# Mutations in a nanobody directed at RHINO

The target was RHINO, from the melanogaster subgroup.

Target sequence: GSTKPFGVNRGLDLDKILHCYQMNDDLFMFVTWKGCSSIDAVHINDIKEAYPLQIIKYFESLRIIVPKGSGSGSGSGS

Starting nanobody, numbered sequentially rather than by an antibody scheme: QVQLQESGGGLVQAGGSLRLSCAASGQIFSTYLLGWFRQAPGKEREFVALIWWGDGSTYYADSVQGRFTISRDNAETTVYLQMNSLKPEDTAVYYCAAIRLGFSSYPPNEEYWGQGTQVTVSS

Folding the sequences together gives this model.
């Protein structure tokens, strides 16, 4: 057993997802917790079962859905 | 080892503004969050505003969103907190923090804290 709590092992409710950081094939979410000031970089697989709606809301907040993408190979796709 | 020194706190009327500064000494790497936390009497310390050093992204607590702005200078060793439209509930000791994030659960986060600067907002 770990001597220091981390992530979901803190036993606290998720407060806010600040950022999604990709490291190779892994996605880490920077999260805050209700009841303490700690910030953890937790792997998405560790929180996706408990907090699926918050993860969805985080990605929706990035405005990744544009009304219509060009999709064409016009060469200005950045 | 990172050392942090805050300045800029004080007494201000509600609706007023203050600017906090935090000078960091030591090495700050791309895996650090730097910024501000605050603690009011009898309450737990809470996140206020942070910068992810890796790409400069900024994050704010809901209670300060739209009123506070965190920034850093070109040297990237000083962070600022511009606090506008201050309210009595913003009264707290404000701490600068540097947090080296641990990924994959170890090594654990390393946290460095300043001594704090008092901000008091009178009605």
């Amino acid at each position: 057993g770990s001597t220091k709590p981390f992530g979901v092992n803190r036993g606290l409710d998720l407060d806010k997802i600040l950022h999604c950081y990709q490291m190779n094939d892994d996605l880490f979410m920077f999260v805050t917790w209700k009841g303490c000031s700690s910030i953890d970089a937790v792997h998405i697989n560790d929180i996706k079962e408990a907090y699926p709606l918050q993860i969805i809301k985080y990605f929706e907040s990035l405005r990744i859905i544009v009304p219509k993408g060009s999709g064409s190979g016009s060469g200005s796709g950045s | 080892q990172v050392q942090l020194q805050e300045s800029g706190g004080g007494l201000v009327q509600a609706g007023g503004s203050l600017r906090l500064s935090c000078a960091a000494s030591g090495q700050i790497f791309s895996t650090y969050l730097l910024g501000w936390f605050r603690q009011a009497p009898g309450k737990e310390r809470e996140f206020v505003a942070l910068i992810w050093w890796g790409d400069g992204s900024t994050y704010y607590a809901d209670s300060v969103q739209g009123r506070f702005t965190i920034s850093r200078d070109n040297a990237e060793t000083t962070v600022y907190l511009q606090m506008n439209s201050l309210k009595p509930e913003d009264t707290a000791v404000y701490y600068c923090a540097a947090i080296r994030l641990g990924f994959s659960s170890y090594p654990p986060n390393e946290e460095y804290w300043g001594q704090g600067t008092q901000v008091t907002v009178s009605s």

All structures and changes in binding described here were predicted by computation, and none was measured.

## W to N at position 52, S to G at position 104, E to Y at position 111

The nanobody's W52, in CDR2, lay against target Y21 and F30, while S104 and E111 in CDR3 only grazed target F28 and S38, respectively. The mutant scored far below the starting design, which remained the incumbent. No reliable binding arrangement emerged. Asparagine probably could not replace the broad tryptophan ring against two aromatic residues, although the other mutations may have contributed.

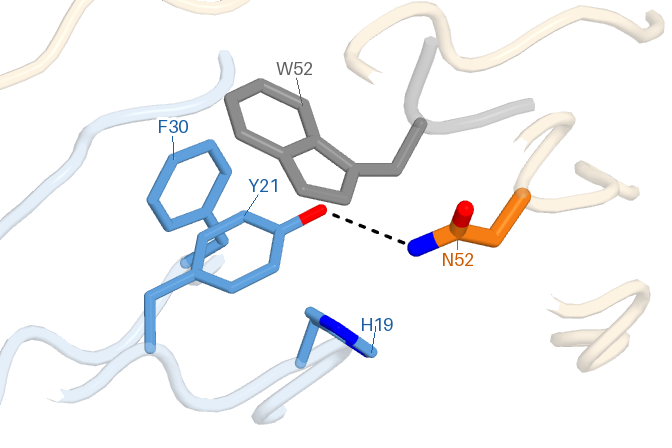
W to N at position 52 beside target H19, Y21 and F30, with the old side chain gray, the new one orange and target residues blue. Dashes in these pictures mark polar contacts in a single prediction; the description keeps to bonds found in a majority of the models.

## L to M at position 101, S to Y at position 104

In CDR3, L101 packed against target F30, I39 and A41, and S104 brushed target F28. This pair was computed to be favorable, and the mutant became the incumbent. M101 kept the leucine's partners and also reached target D40. Y104 packed against target F28 and hydrogen-bonded to D26, while the nanobody's W52 gained a hydrogen bond to target H19. Both longer side chains plausibly covered more surface, but their contributions could not be separated.

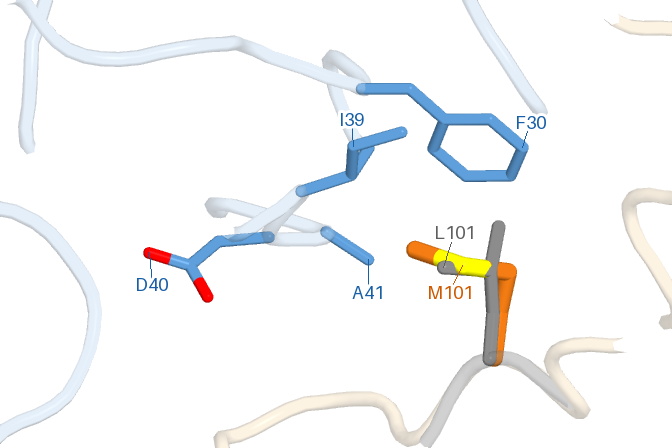
L to M at position 101, with target F30, I39, D40 and A41.

## Y to S at position 59, Y to R at position 104

Y59 in CDR2 rested on target L18 and H19 and hydrogen-bonded to the latter; Y104 contacted target D26 and F28. Replacing both tyrosines put the mutant far below the incumbent, with no dependable model of the complex. Serine retains a hydroxyl but probably lacks the reach and packing surface needed at position 59.

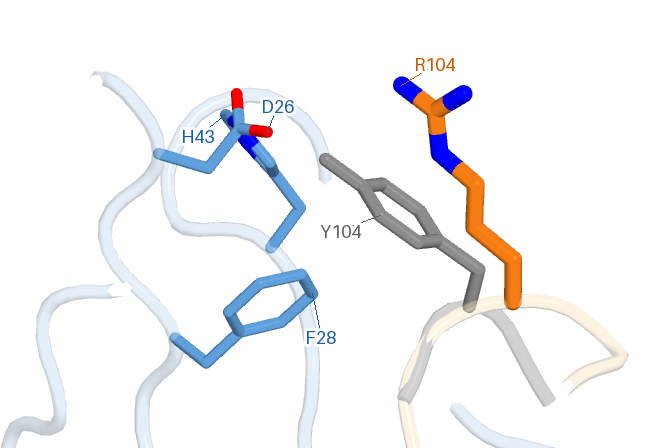
Y to R at position 104, laid onto the earlier design's pose, with target D26, F28 and H43.

## L to I at position 33, F to A at position 103

L33 in CDR1 touched target I39, and F103 in CDR3 nestled among target Y21, M23, F28, F30 and A41. The mutations were computed to be strongly unfavorable, and the nanobody could not be placed with confidence. Alanine would leave most of that hydrophobic pocket empty, making it the likelier cause.

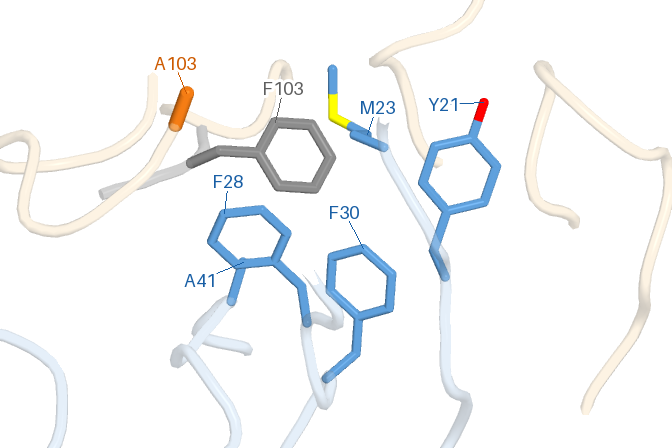
F to A at position 103, with target Y21, M23, F28, F30 and A41.

## L to I at position 33, G to D at position 102, S to I at position 105

L33 packed against target I39; in CDR3, G102 skimmed target A41 and S105 met target F6. The mutant scored well below the incumbent and lacked a credible bound structure. Branched side chains or the added charge might have disturbed the loops, but the contacts did not identify a cause.

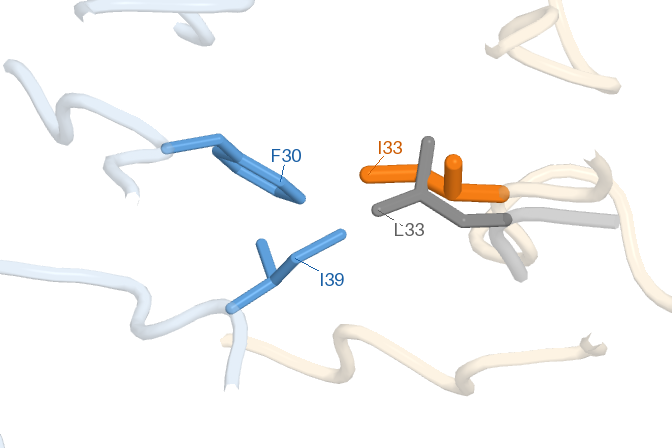
L to I at position 33, with target F30 and I39.

## F to Q at position 103, S to N at position 105

F103 filled the target's aromatic pocket, and S105 lay against target F6. The computed effect was large and unfavorable. N105 still touched F6, but Q103 retained only target M23 and F28, and the nanobody's W52 lost target Y21. Y104 gained packing on target F6 and a backbone hydrogen bond with A41, evidently without compensating. A polar amide seemed a poor substitute for a ring in this pocket.

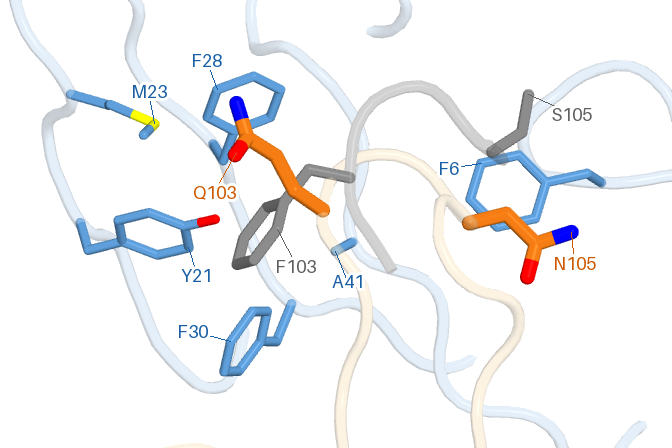
F to Q at position 103 and S to N at position 105, with target F6, Y21, M23, F28, F30 and A41.

## Y to N at position 59, Y to M at position 104

Y59 engaged target L18 and H19, and Y104 engaged target D26 and F28. Their joint replacement scored far below the incumbent and left the binding mode unresolved. Asparagine can form hydrogen bonds but, like serine, probably could not reproduce the packing of Y59.

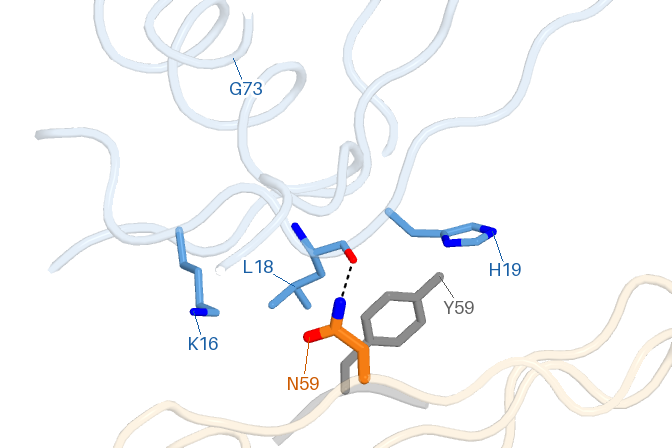
Y to N at position 59, with target K16, L18, H19 and G73.

## L to I at position 33, S to D at position 57

L33 contacted target I39, whereas S57 in CDR2 had no stable partner. The combination was computed to be markedly unfavorable. I33 packed on target F30 instead, and the nanobody's P108 reached target F6. D57 packed against target H19 and hydrogen-bonded to it, but the nanobody's W52 and Y59 both lost their hydrogen bonds to that histidine, and W52 also lost target Y21. The new bond apparently came at the expense of established contacts.

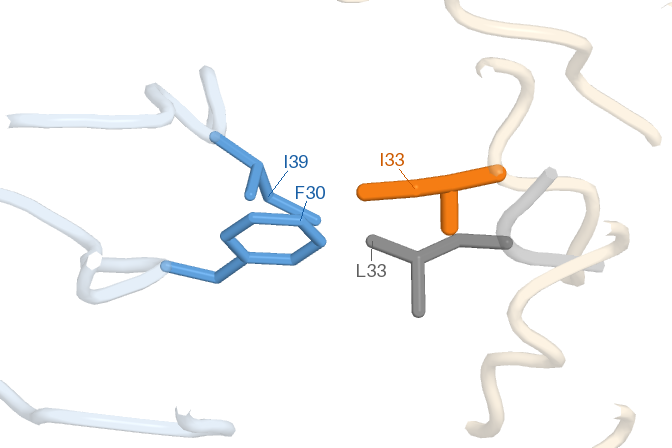
L to I at position 33, with target F30 and I39.

## M to N at position 101, F to I at position 103

M101 covered target F30, I39, D40 and A41, next to the pocket occupied by F103. The mutant fell far below the incumbent, and no convincing complex was predicted. Polar asparagine and smaller, branched isoleucine probably covered this largely hydrophobic surface poorly.

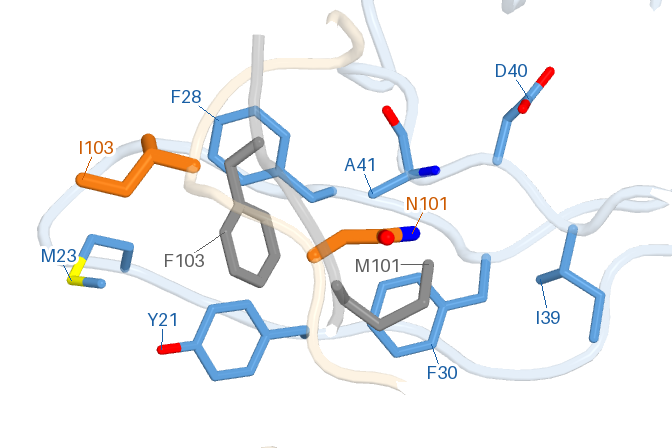
M to N at position 101 and F to I at position 103, with target Y21, M23, F28, F30, I39, D40 and A41.

## L to V at position 50, Y to L at position 104, N to T at position 109

L50 in CDR2 lightly touched target L18 and I39, Y104 met target D26 and F28, and N109 in CDR3 hydrogen-bonded to the backbone of target I39. Together the mutations were computed to be highly unfavorable, leaving the nanobody's placement uncertain. Leucine could not preserve the bond to D26, and threonine may have been too short to reach I39.

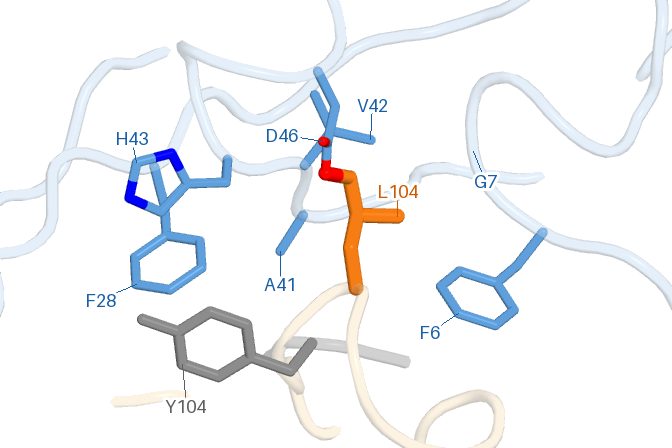
Y to L at position 104, with target F6, F28, A41 and H43.

## L to V at position 33, D to E at position 55, F to I at position 103

L33 lay on target I39, D55 in CDR2 grazed target H19, and F103 occupied the aromatic pocket. Despite the modest chemical changes, the mutant scored far below the incumbent and gave no trustworthy structure. This further failure with I103 suggested that hydrophobicity alone was insufficient there.

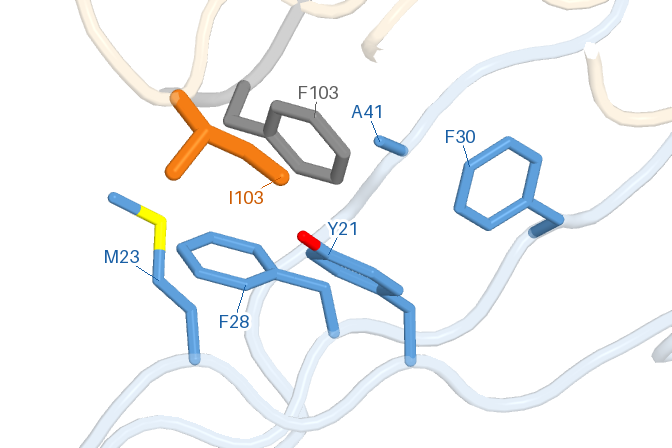
F to I at position 103, with target Y21, M23, F28, F30 and A41.

## Y to R at position 59, S to I at position 105

Y59 held target L18 and H19, while S105 touched target F6. The computation was strongly unfavorable and settled on no clear arrangement. Arginine may have suited neither the nonpolar L18 nor the nearby positive charge of target K16, and isoleucine may have crowded F6.

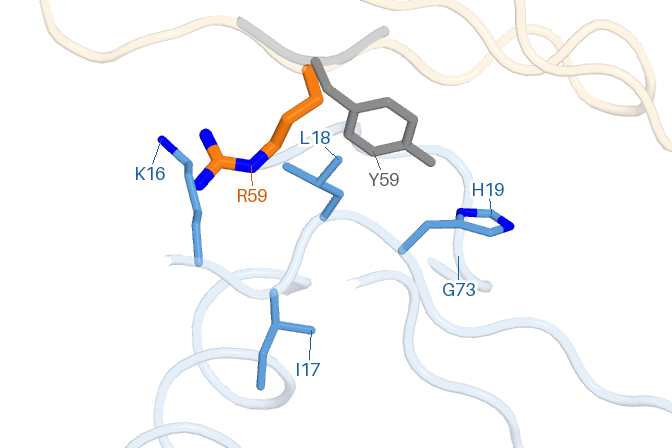
Y to R at position 59, laid onto the earlier design's pose, with target K16, L18 and H19.

## D to N at position 55, G to R at position 102, Y to G at position 104

D55 and G102 only brushed target H19 and A41, respectively, whereas Y104 packed on target F28 and hydrogen-bonded to D26. The mutant scored above the incumbent and replaced it, with M101 carried forward. N55 and R102 remained marginal contacts. G104 gave up the tyrosine's interactions but formed a backbone-to-backbone hydrogen bond with target A41. The nanobody's framework R45 gained a hydrogen bond to target S37, and M101 lost target D40.

Glycine's flexibility may have let the loop settle against the target's strand, although no mutant isolated this effect. Its presence here also suggested that losing Y104 did not by itself explain the earlier failures.

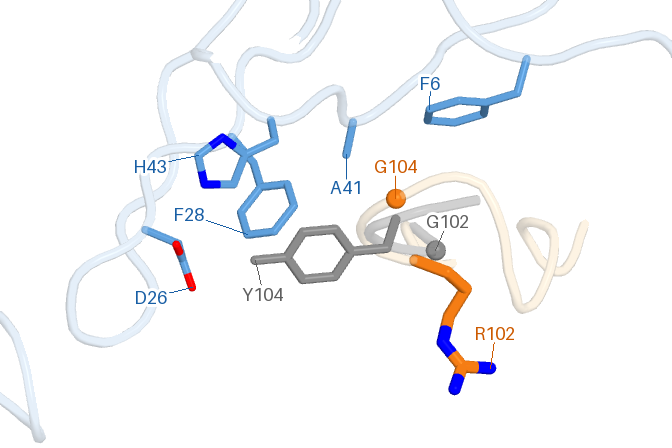
Y to G at position 104 and G to R at position 102, with target F6, D26, F28, A41 and H43.

## Y to K at position 59, F to Y at position 103

Y59 packed against target L18 and H19, and F103 sat in the aromatic pocket. The mutant scored far below the new incumbent, without a reliable bound model. Lysine removed a ring and brought positive charge near target K16, while the hydroxyl of Y103 may have been difficult to bury. Either could have accounted for the result.

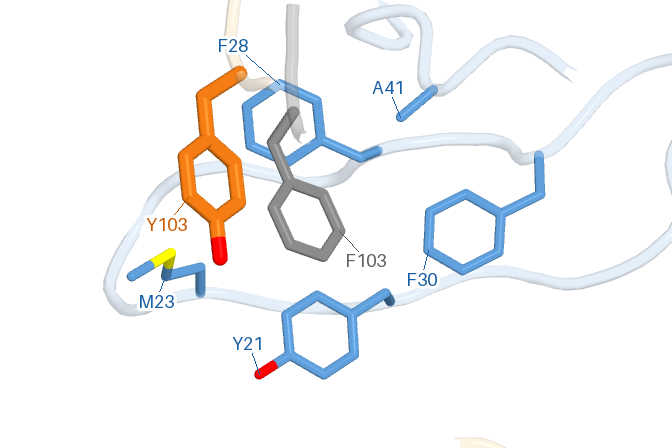
F to Y at position 103, with target Y21, M23, F28, F30 and A41.

## Y to E at position 59, R to S at position 102, G to D at position 104

Y59 contacted target L18 and H19, R102 skimmed target A41, and G104 bonded to that alanine's backbone. These mutations were computed to be very unfavorable. E59 kept L18 but lost H19, S102 still grazed A41, and D104 lost the backbone bond and merely brushed target F6. The nanobody's L33 gained target F30, which probably could not offset the missing hydrogen bonds.

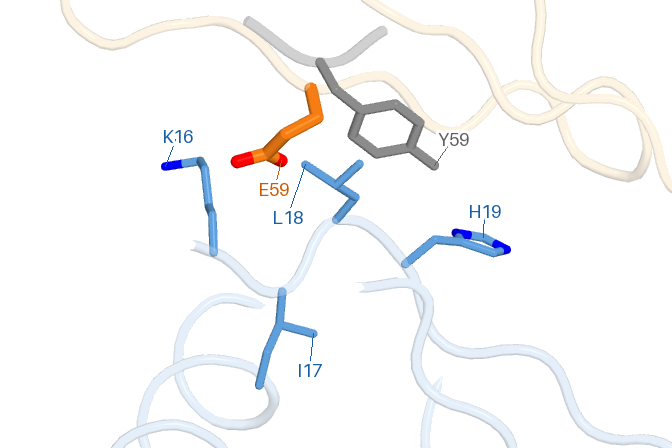
Y to E at position 59, with target K16, I17, L18 and H19.

## L to G at position 33, Y to H at position 59, G to D at position 104

L33 met target I39, Y59 met target L18 and H19, and G104 paired with the backbone of target A41. Scoring far below the incumbent, the mutant had no well-defined position on the target. Glycine removed the packing side chain at position 33, histidine offered less reach than tyrosine, and aspartate may again have disrupted the backbone pairing.

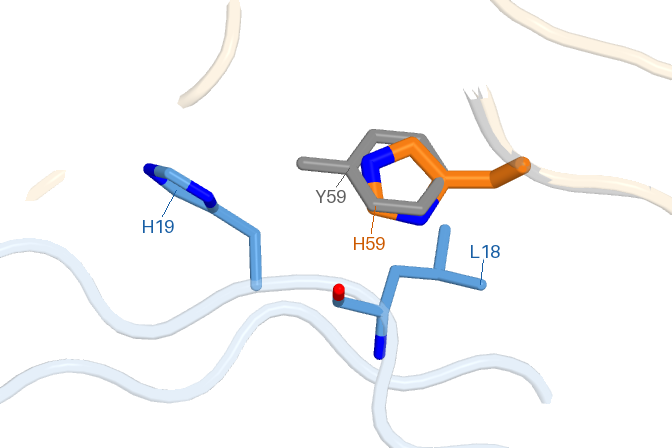
Y to H at position 59, laid onto the earlier design's pose, with target L18 and H19.

## W to G at position 52, S to R at position 105

W52 packed against target H19, Y21 and F30 and hydrogen-bonded to H19; S105 rested on target F6. The pair was computed to be severely unfavorable, and the predicted complex was unreliable. Removing the indole probably left a large gap, consistent with the mutant that carried N52.

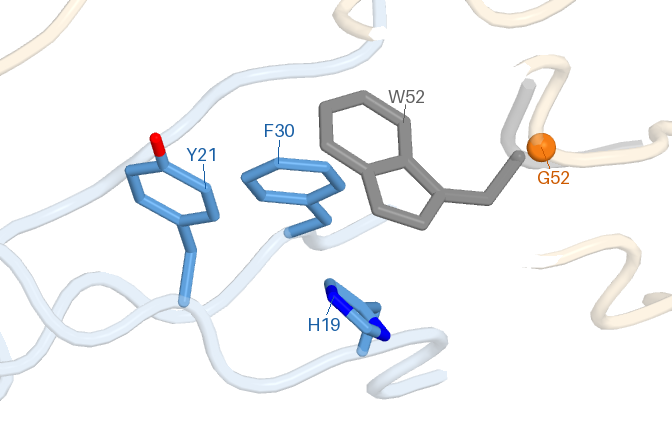
W to G at position 52, laid onto the earlier design's pose, with target H19, Y21 and F30.

## L to M at position 33, L to E at position 50, S to Q at position 105

L33 packed on target I39, L50 lightly touched target L18 and I39, and S105 contacted target F6. The mutant scored far below the incumbent, and no bound arrangement could be trusted. Placing glutamate's charge between two nonpolar target residues was a plausible cause, though not an isolated one.

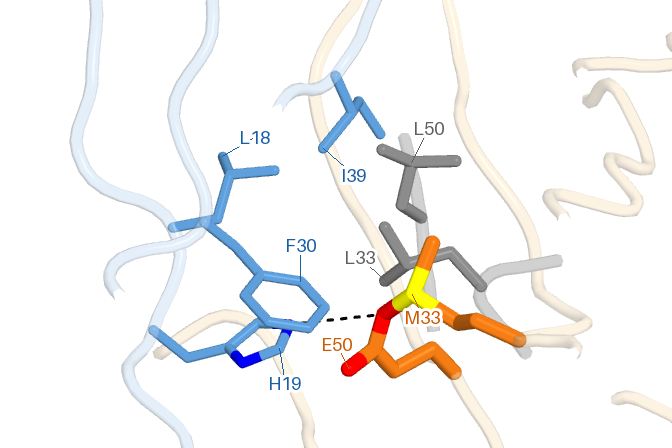
L to M at position 33 and L to E at position 50, with target L18, H19, F30 and I39.

## The resulting design and the target's preferences

The best design carried D to N at position 55, L to M at position 101, G to R at position 102 and S to G at position 104. It scored far above the starting nanobody, and its interface was predicted with confidence.

Final sequence: QVQLQESGGGLVQAGGSLRLSCAASGQIFSTYLLGWFRQAPGKEREFVALIWWGNGSTYYADSVQGRFTISRDNAETTVYLQMNSLKPEDTAVYYCAAIRMRFGSYPPNEEYWGQGTQVTVSS

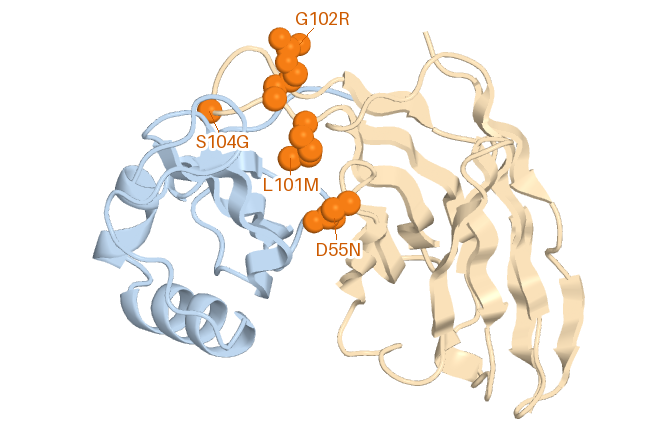
The final complex, with the target pale blue, the nanobody pale orange and side chains that differ from the start as orange spheres.

Because mutations were always combined, preferences at single positions remained inferences. The predictions favored three aromatic anchors on the nanobody: F103 in the pocket of target Y21, M23, F28, F30 and A41; W52 against target H19, Y21 and F30; and Y59 against target L18 and H19. Both W52 and Y59 also hydrogen-bonded to H19. Every mutant that replaced an anchor scored far lower, even when the replacement was aromatic.

Around these, the predictions favored nonpolar L33 and flexible M101 over target I39, a small serine at position 105 beside target F6, and hydrogen bonds from G104 and N109 to the backbone of target A41 and I39. The nanobody's framework completed the interface, with F37 and R45 at target S37, F47 on target L18, and D62 in a salt bridge with target K16. The computed outcomes argued against shrinking the anchors, putting polar or charged groups on the hydrophobic patches, and adding a contact to target H19 at the cost of those already there.